Nanobody design against a bacterial tRNA (cytidine(34)-2'-O)-methyltransferase

Target, tRNA (cytidine(34)-2'-O)-methyltransferase, which may be one domain of the full protein: MFHIVLYQPEIPPNTGNIIRLCANTGAQLHLIHPLGFSLQEKALRRAGLDYHEWACISQYENWDTFILQHQQKQIYACSASAEKCYSKVQYASEDMFLFGPESNGLPKEIVQKFTSLFIPMREHNRSLNLSNAVAVILYEAWRQLGFT

Starting nanobody, numbered straight through from its first residue: EVQLVESGGGLVQPGGSLRLSCAASGFTDGLLAMAWFRQAPGKEREGVSGIVTIIDITYYADSVKGRFTISSDNAKNTVYLQMNSLRPEDTAVYYCARSTVLNPEILEPEYVGYWGKGTLVTVSS

Backbone model:
């Protein structure tokens, strides 16, 4: 399975969409606190998440707790300033895709530790919505494994 | 700063009862996923019970089902383990734990993010 990692996400609907995406694809979702909202927030609960969708979530109080458990995994940081296009990398099962907060992206010191990926866009367009970015990268990685 | 402080351990006769408490502090989003583990002398630490508060689901090891009950008081950020019908083989150091997962793997030690210091339970005549 693949892993989606959200570093301090800020917008509940984006995280809600990503939870559902991970449940539907078999990916594990990792949330690194602090979040810009509570997981107990009514808006997320009203999104209709069931037991199966909640079971896909791991959560960590900070970056250090996360990385201590996953330091042996291949992690790709997703950043608009990255030099590698996401479609030009060969992915393997258990690879992790790291995404930053909606407002400012990943801290530079985190991005610098990992191979970074970008999604091609028109030069003058705004940044891609977080849930869309996750879907694009996750489905490419999953396609490479034959959707198994 | 994250802290888990267990209390309620002690010496109890076989067939007796004991209630453990775990006061949690420093977590940004409340309890979420908490568990009790235990370690008997010379053995590996093993999951005893877990609670996922957001979906109100509890998990138990087969060895304690029907005898132990996990519960929480979210307003006090406190998790409890009610241990009834205690047996000598329940003798162990009991640890409160915060899990990173919200599923049955809450009873697996590799998914624990934070451990408490432990409280000793001795079941002896």
């Amino acid at each position: 399975m693949f892993h989606i990692v959200l570093y301090q996400p800020e917008i509940p609907p984006n995280t809600g969409n990503i939870i559902r995406l991970c449940a539907n694809t078999g990916a594990q979702l990792h949330l690194i606190h602090p979040l810009g909202f509570s997981l107990q927030e009514k808006a997320l609960r009203r999104a209709g998440l069931d037991y199966h969708e909640w079971a896909c979530i791991s959560q960590y109080e900070n970056w250090d707790t996360f990385i201590l458990q996953h330091q042996q995994k291949q992690i790709y940081a997703c950043s608009a300033s990255a030099e590698k296009c996401y479609s030009k990398v060969q992915y393997a099962s258990e690879d992790m895709f790291l995404f930053g907060p909606e407002s400012n992206g990943l801290p530079k010191e985190i991005v610098q530790k990992f191979t970074s990926l970008f999604i091609p866009m028109r030069e003058h367009n705004r940044s891609l919505n977080l849930s869309n970015a996750v879907a694009v990268i996750l489905y490419e990685a999953w396609r490479q494994l034959g959707f198994t | 700063e994250v802290q888990l402080v267990e209390s309620g351990g002690g010496l109890v006769q076989p067939g007796g009862s004991l209630r453990l408490s775990c006061a949690a502090s420093g977590f940004t989003d409340g309890l979420l996923a908490m568990a009790w583990f235990r370690q008997a002398p010379g053995k590996e630490r093993e999951g005893v019970s877990g609670i996922v508060t957001i979906i109100d689901i509890t998990y138990y090891a087969d060895s304690v089902k029907g005898r132990f009950t996990i519960s929480s008081d979210n307003a006090k950020n406190t998790v409890y383990l009610q241990m009834n019908s205690l047996r000598p083989e329940d003798t162990a150091v009991y640890y409160c734990a915060r899990s990173t997962v919200l599923n049955p793997e809450i009873l697996e030690p590799e998914y624990v993010g934070y451990w408490g210091k432990g409280t000793l339970v001795t079941v002896s005549s």

No laboratory measurement of binding supports anything below: the structures and the effects on binding are all computed predictions.

1. V101 sits in the binder's CDR3 loop and makes only slight contact with I57 and S58 of the target. The change V101I keeps the side chain nonpolar and makes it a little larger. What does that do to the starting design, which serves as the first reference? The predicted effect is strongly negative, and the reference stays as it is. The model no longer settles on one way of placing the binder, so no contacts can be read for I101. A likely reason is size: there may be little spare room around position 101, even for a small addition.

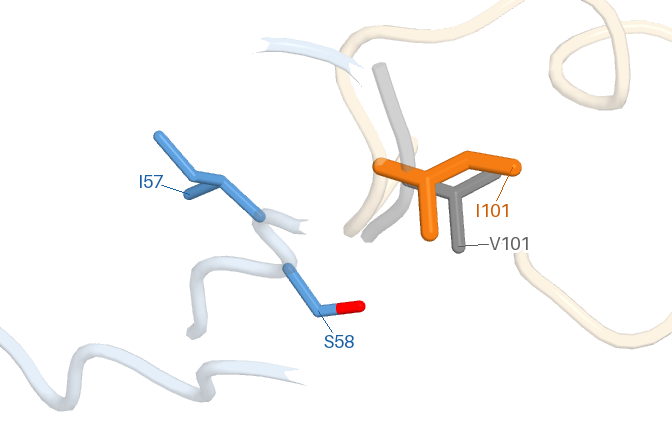
V101I in close-up, with the old side chain in gray, the new one in orange and target residues I57 and S58 in blue. Each close-up shows one of several predicted models, with close polar atoms joined by dashes; some don't hold up in repeat predictions, and the text doesn't count them.

2. Next to it in CDR3, L102 lies against target I57 and shares a backbone-to-backbone hydrogen bond with that same residue. If the change is L102V, a shorter side chain that is still nonpolar, does the design hold up? It does not: the predicted effect is strongly negative, and L102 stays in the reference. The placement of the binder becomes uncertain, which leaves no new contacts to compare. Valine offers less nonpolar surface than leucine, and that may weaken the hold on I57, although so small a loss hardly accounts for so large an effect.

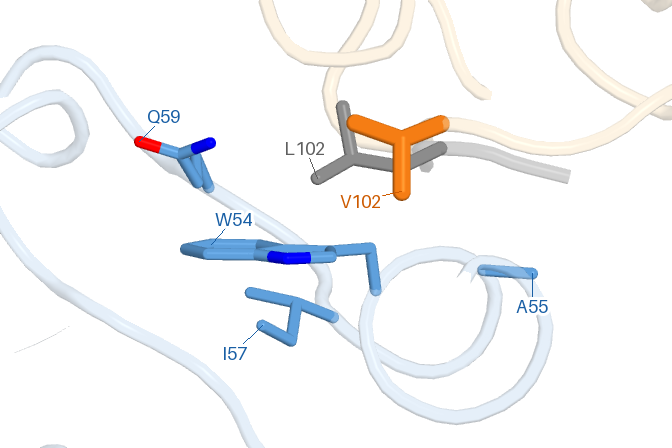
L102V in close-up, with target residues W54, A55, I57 and Q59.

3. D29, in CDR1, is busy. It touches H33 and S38 of the target, hydrogen-bonds to S38, reaches the backbone of L39 with its side chain, and uses its own backbone to bond to Q40. What follows from D29Y, which puts a large aromatic ring in place of a small acid? The predicted effect is negative, and the reference keeps D29. No dependable pose comes out of the model, so where Y29 would go is unknown. The probable cause is the loss of the acid group, since tyrosine is bulkier, carries no charge and is a poor stand-in for aspartate's hydrogen bonds.

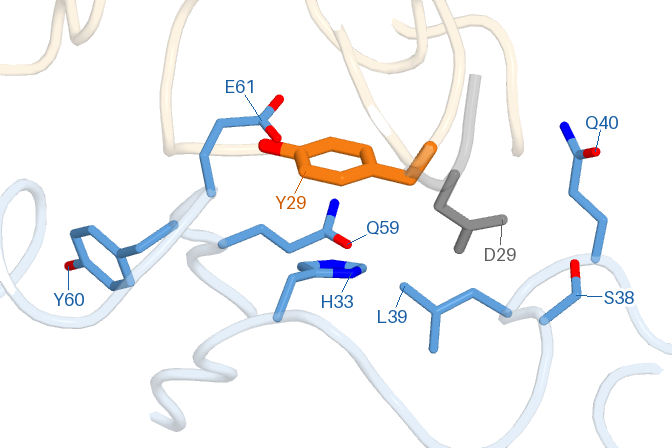
D29Y in close-up, with target residues H33, S38, L39, Q40, Q59, Y60 and E61.

4. In CDR2, I54 rests on L39, Q40 and W54 of the target. The change I54V trims this side chain slightly and leaves its nonpolar character alone. How much does the trimming matter? Hardly at all, it seems: the predicted effect is neutral, and the reference is not replaced. V54 still rests on target Q40 and W54, while the contact with L39 is gone. Valine and isoleucine are close in size and equally nonpolar, which probably explains why the two score alike here.

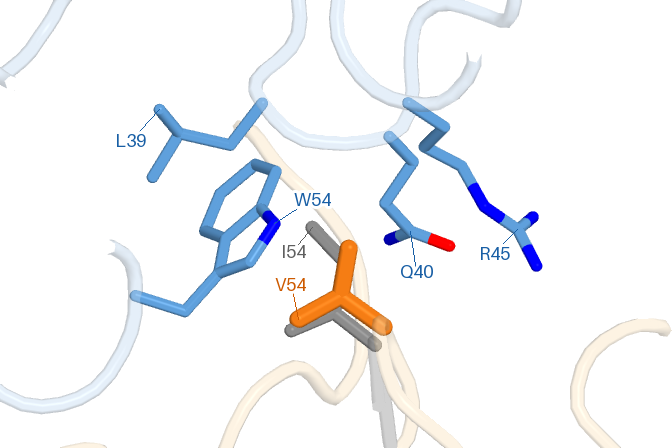
I54V in close-up, with target residues L39, Q40, R45 and W54.

5. T100, in CDR3, shares a backbone-to-backbone hydrogen bond with target Q59 and lies against target Y60. The change T100S keeps the hydroxyl group and removes a methyl group. Is the hydroxyl enough? The predicted effect is negative, so T100 remains. With S100 the modelled complex has no reliable arrangement, and its contacts cannot be listed. The missing methyl group may matter because it takes away nonpolar surface that could rest on Y60, but with no pose to inspect this is only a suggestion.

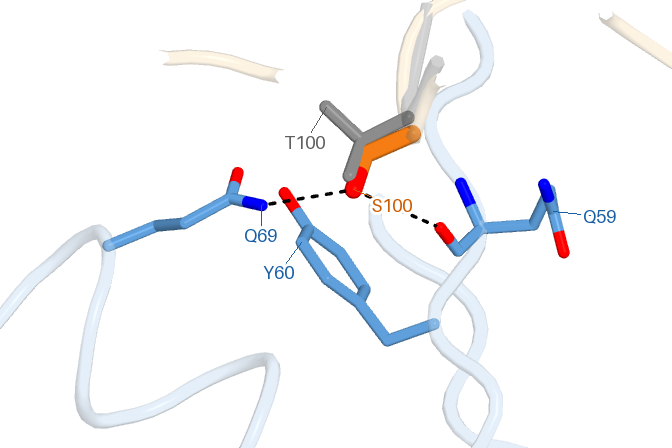
T100S in close-up, with target residues Q59, Y60 and Q69.

6. R98, early in CDR3, forms a salt bridge with E61 of the target and a hydrogen bond to Q59. The change R98S replaces this long, positively charged side chain with a short, neutral one. What is the result in the starting design? The predicted effect is strongly negative, and the reference is unchanged. The model cannot place this variant with any confidence. Serine has no charge to offer the acidic E61, so losing the salt bridge is the likeliest explanation.

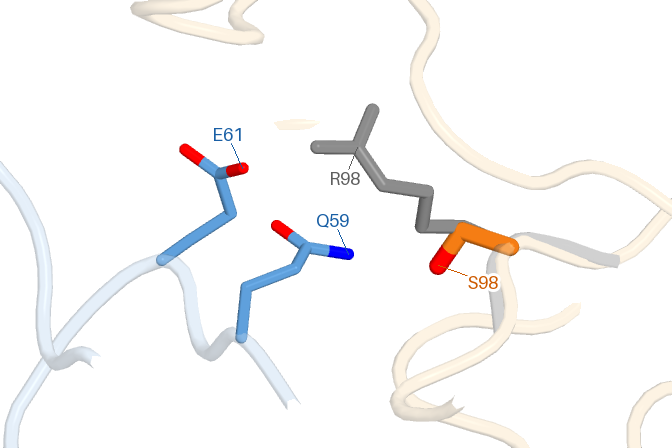
R98S in close-up, the variant laid onto the earlier design's pose, with target residues Q59 and E61.

7. The same R98, with the same salt bridge to target E61 and hydrogen bond to target Q59, can also become lysine. R98K preserves the positive charge. Does the charge alone preserve the design? Apparently not, since the predicted effect is again strongly negative and R98 stays. Once more there is no settled pose, so it is unclear whether K98 reaches E61 at all. Arginine has a larger charged group that can form more hydrogen bonds than lysine's, and this reference may depend on that difference.

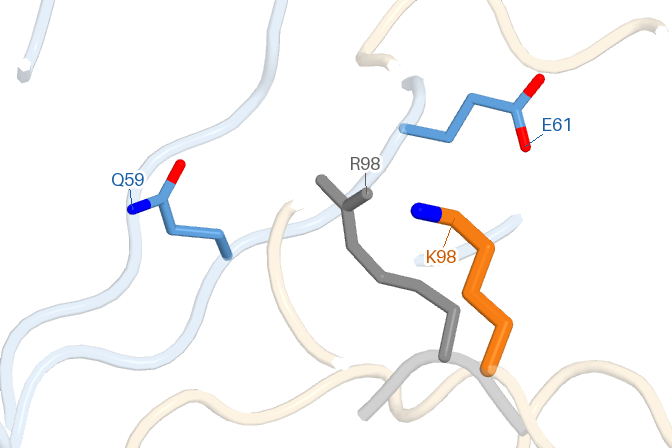
R98K in close-up, with target residues Q59 and E61.

8. Return to L102 in CDR3, which lies against target I57 and bonds to it backbone to backbone. The change L102N swaps the nonpolar side chain for a polar amide of similar length. What happens when the chemistry changes and the size barely does? The predicted effect is strongly positive, and L102N is carried forward into a new reference. The side chain of N102 now hydrogen-bonds to the backbone of target I57 and also to target Q59. Elsewhere T28 comes to rest on E61 and T100 on Q69, while R98 and the backbone of S99 each lose a hydrogen bond to Q59. The likely gain is that an amide can form hydrogen bonds that leucine's side chain cannot.

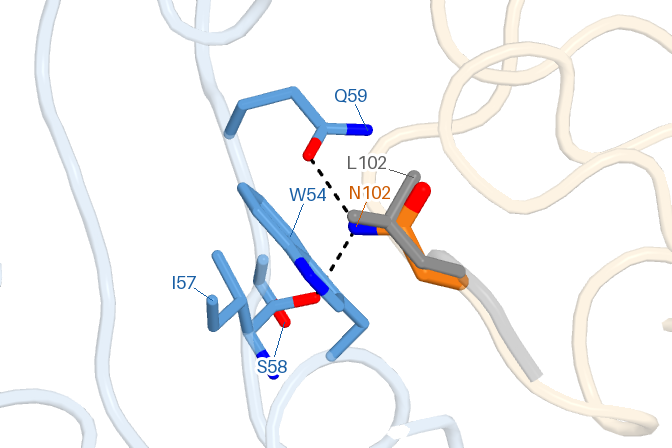
L102N in close-up, with target residues W54, I57, S58 and Q59.

9. In this reference T28, in CDR1, hydrogen-bonds to H33 and E61 of the target, bonds to E61 through its backbone as well, and rests against E61. What does T28Y do, with a broad aromatic ring where a small polar side chain was? The predicted effect is positive, and the reference now carries T28Y together with L102N. Y28 spreads over target H33, P34 and E61 and keeps the backbone hydrogen bond to E61, though the threonine's other hydrogen bonds are gone. Its neighbour D29 also gains contact with L39. The larger aromatic surface probably makes up for the bonds given away.

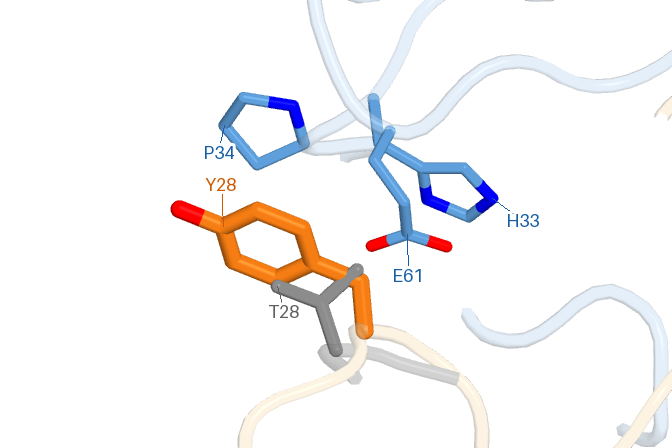
T28Y in close-up, with target residues H33, P34 and E61.

10. N102 now hydrogen-bonds to the backbone of target I57 and to target Q59. The change N102T keeps a polar group but makes it a hydroxyl on a smaller side chain. Can threonine do asparagine's work? The predicted effect is strongly negative, and N102 stays. The model finds no trustworthy position for the binder, so there is no sign that T102 recovers either bond. Being polar is probably not sufficient at this position; the amide itself seems to count.

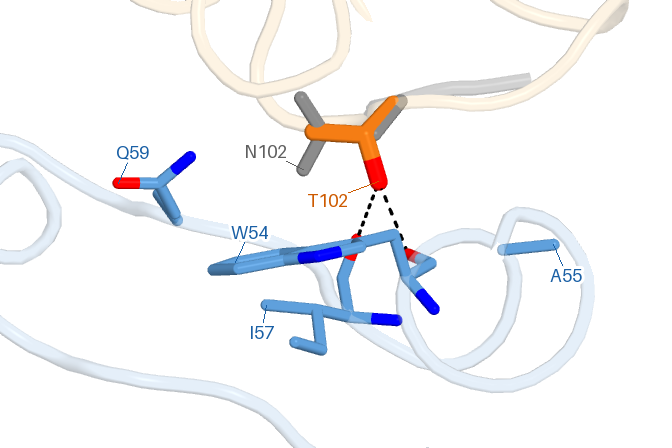
N102T in close-up, with target residues W54, A55, I57 and Q59.

11. I57 of the binder, in CDR2, lies against target Y51 and touches nothing else. The change I57V removes a little nonpolar bulk. Does the design notice? The predicted effect is neutral, and the reference keeps I57. V57 rests on the same Y51. Both side chains are nonpolar and similar in size, so either can probably cover this part of the tyrosine.

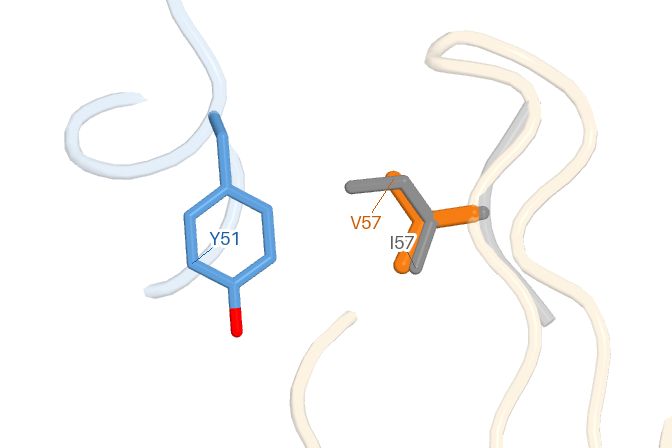
I57V in close-up, with target residue Y51.

12. L32, in CDR1, rests on L39 and Q59 of the target. The change L32T makes this position smaller and partly polar. How does the reference respond? The predicted effect is negative, and L32 is retained. T32 makes only slight contact with W54 and Q59. D29 loses its hydrogen bonds to S38 and to the backbone of L39, along with its contact with S38, while Y111 and V112 gain backbone hydrogen bonds to Q69. The probable reason is lost nonpolar surface against L39, which the new bonds at Q69 do not appear to repay.

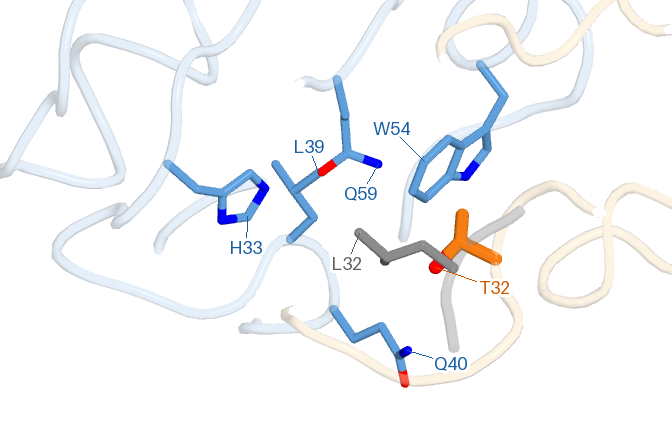
L32T in close-up, with target residues H33, L39, Q40, W54 and Q59.

13. G30, in CDR1, has no lasting contact with the target. The change G30S adds a small polar side chain beside D29. Can a residue that touches nothing still matter? The predicted effect is negative, and the reference keeps G30. S30 has no lasting contact either, but D29 no longer rests on target S38 and L39. Glycine has no side chain, so even a small one may disturb the neighbouring D29.

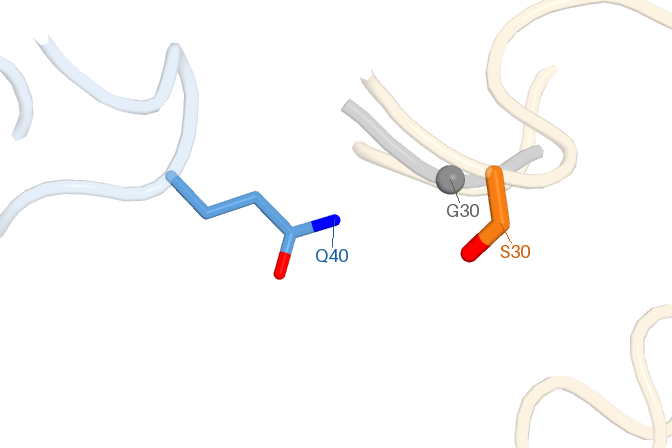
G30S in close-up, with target residue Q40.

14. Suppose the side chain at G30, which still makes no lasting contact, is long enough to reach outward. Does G30Q find something useful to hold? The predicted effect is negative, and G30 remains. Q30 gains no lasting contact of its own. D29 loses its hydrogen bonds to S38 and to the backbone of L39, as well as its contact with S38, while T100 newly rests on Q59. As with serine, the added bulk may cost more at D29 than it returns.

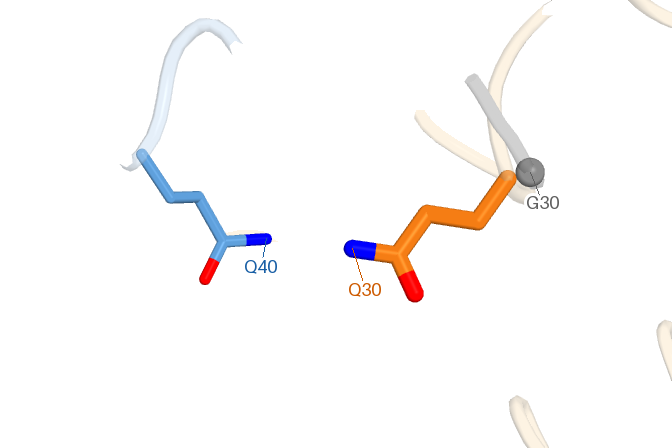
G30Q in close-up, with target residue Q40.

15. L32 rests on target L39 and Q59, and the acidic E61 also belongs to this target site. The change L32K supplies a long side chain with a positive charge. Does the charge find a partner? The predicted effect is strongly negative, and L32 stays. K32 only grazes E61. Y28 loses its contact with P34 and its backbone hydrogen bond to E61, and D29 loses its hydrogen bond to S38. A charged group is probably a poor substitute for leucine against L39, and the weak approach to E61 does not seem to compensate.

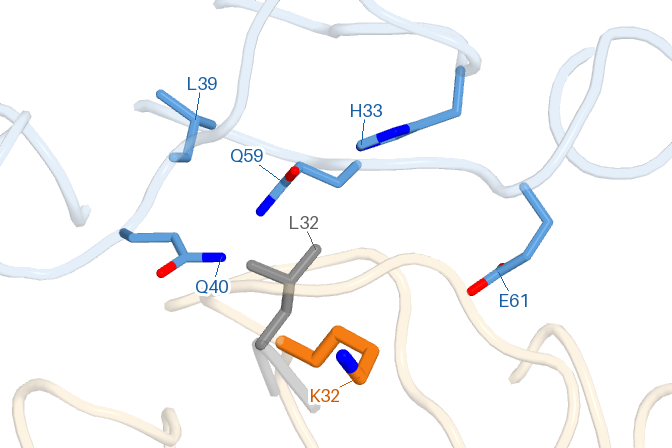
L32K in close-up, with target residues H33, L39, Q40, Q59 and E61.

16. N102 holds the backbone of I57 and the residue Q59 on the target through hydrogen bonds. The change N102M replaces the amide with a longer, flexible, nonpolar side chain. Can reach make up for the bonds? The predicted effect is negative, and N102 is kept. M102 lightly touches L39, W54, A55, I57 and Q59, but both hydrogen bonds are gone. Methionine's side chain is a poor hydrogen bonder, so many faint contacts probably replace two specific ones.

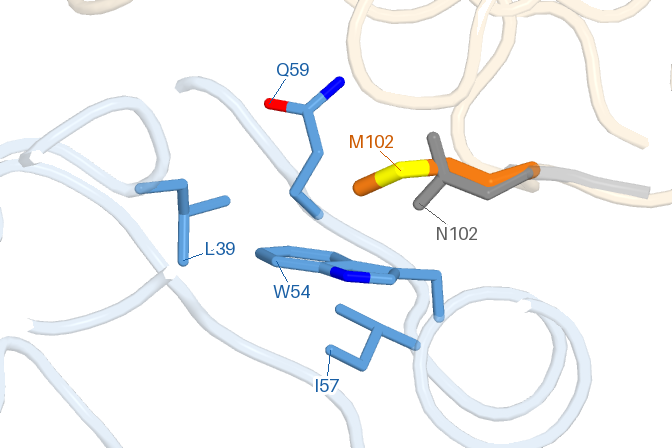
N102M in close-up, with target residues L39, W54, I57 and Q59.

17. In the current reference, with T28Y and L102N in place, R98 rests on target E61 and forms a salt bridge with it, but no longer bonds to Q59. What does R98S do in this setting? The predicted effect is positive, and R98S joins the other two changes in the reference. S98 has no lasting contact with the target. N74, in the framework, gains a hydrogen bond to Q40, and the backbone of V112 gains one to Q69, while D29 loses its contact with L39. The same change is strongly negative in the starting design, so its effect depends on the surroundings. Perhaps the arginine matters less once Y28 covers E61 and N102 bonds to Q59, but nothing here separates those two influences.

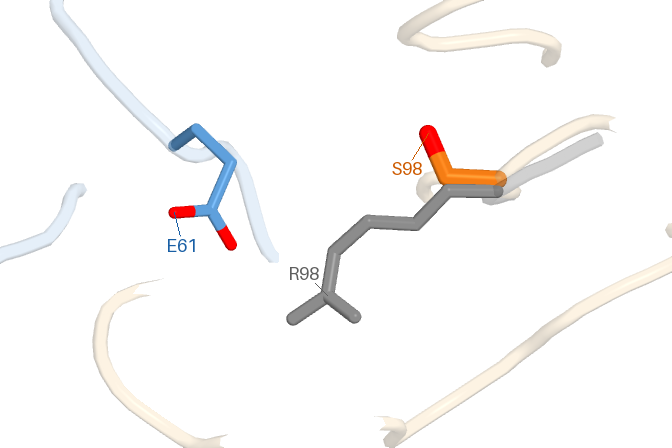
R98S in close-up, made in the design carrying T28Y and L102N, with target residue E61.

18. V101 makes slight contact with I57, S58 and Q59 of the target. The change V101L adds nonpolar bulk in a different shape from isoleucine. Does the updated reference accept it? The predicted effect is strongly negative, and V101 stays. L101 still lightly touches S58 and Q59, and only the faint contact with I57 disappears. These contacts do not explain so large an effect, though limited room for a bigger side chain would fit both isoleucine and leucine.

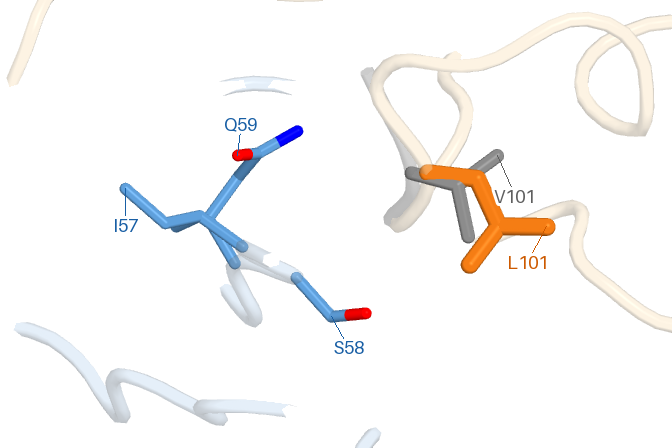
V101L in close-up, with target residues I57, S58 and Q59.

The overall best design carries T28Y, R98S and L102N, and its predicted effect relative to the starting design is strongly positive.

Best design: EVQLVESGGGLVQPGGSLRLSCAASGFYDGLLAMAWFRQAPGKEREGVSGIVTIIDITYYADSVKGRFTISSDNAKNTVYLQMNSLRPEDTAVYYCASSTVNNPEILEPEYVGYWGKGTLVTVSS

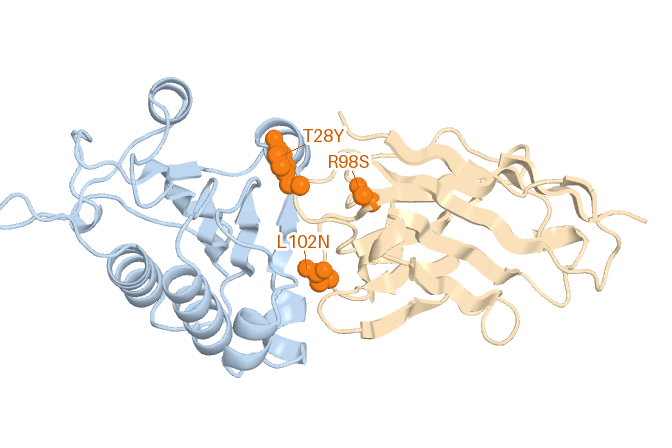
The whole final complex, with the target in pale blue, the binder in pale orange and the side chains that differ from the start shown as orange spheres.

What does this target want from a binder? The predictions favor a CDR3 that runs along target residues A55 to Y60 and holds them with hydrogen bonds. Position 102 matters most clearly: asparagine is favored over leucine, valine, threonine and methionine, which points to an amide that can bond to the backbone of I57 and to Q59. Position 101 favors valine, and both larger nonpolar side chains are strongly disfavored. Position 100 favors threonine over serine, the only alternative tried.

In CDR1, the predictions favor a broad aromatic side chain at 28, over H33, P34 and E61, and an acid at 29, near S38 and L39. Each rests on a single comparison. Position 30 is best left as glycine, since both serine and glutamine are disfavored there. Position 32 calls for a nonpolar side chain against L39 and Q59; threonine is disfavored and lysine more so.

In CDR2, positions 54 and 57 need modest nonpolar side chains against W54 and Y51 of the target, and isoleucine and valine serve about equally well. I55 lies against the same two aromatic residues, but no change tests it. The same holds for N103, which bonds to the backbone of A55, and for Y114, which meets E61 and N62.

Position 98 carries the main caution. Arginine is favored over serine and lysine in the starting design, yet serine is favored once T28Y and L102N are both present. A salt bridge to E61 is therefore not a fixed requirement, and a position is worth testing again after its surroundings change. What the predictions advise against is extra bulk at 101 or 30, charge at 32, and the loss of the amide at 102.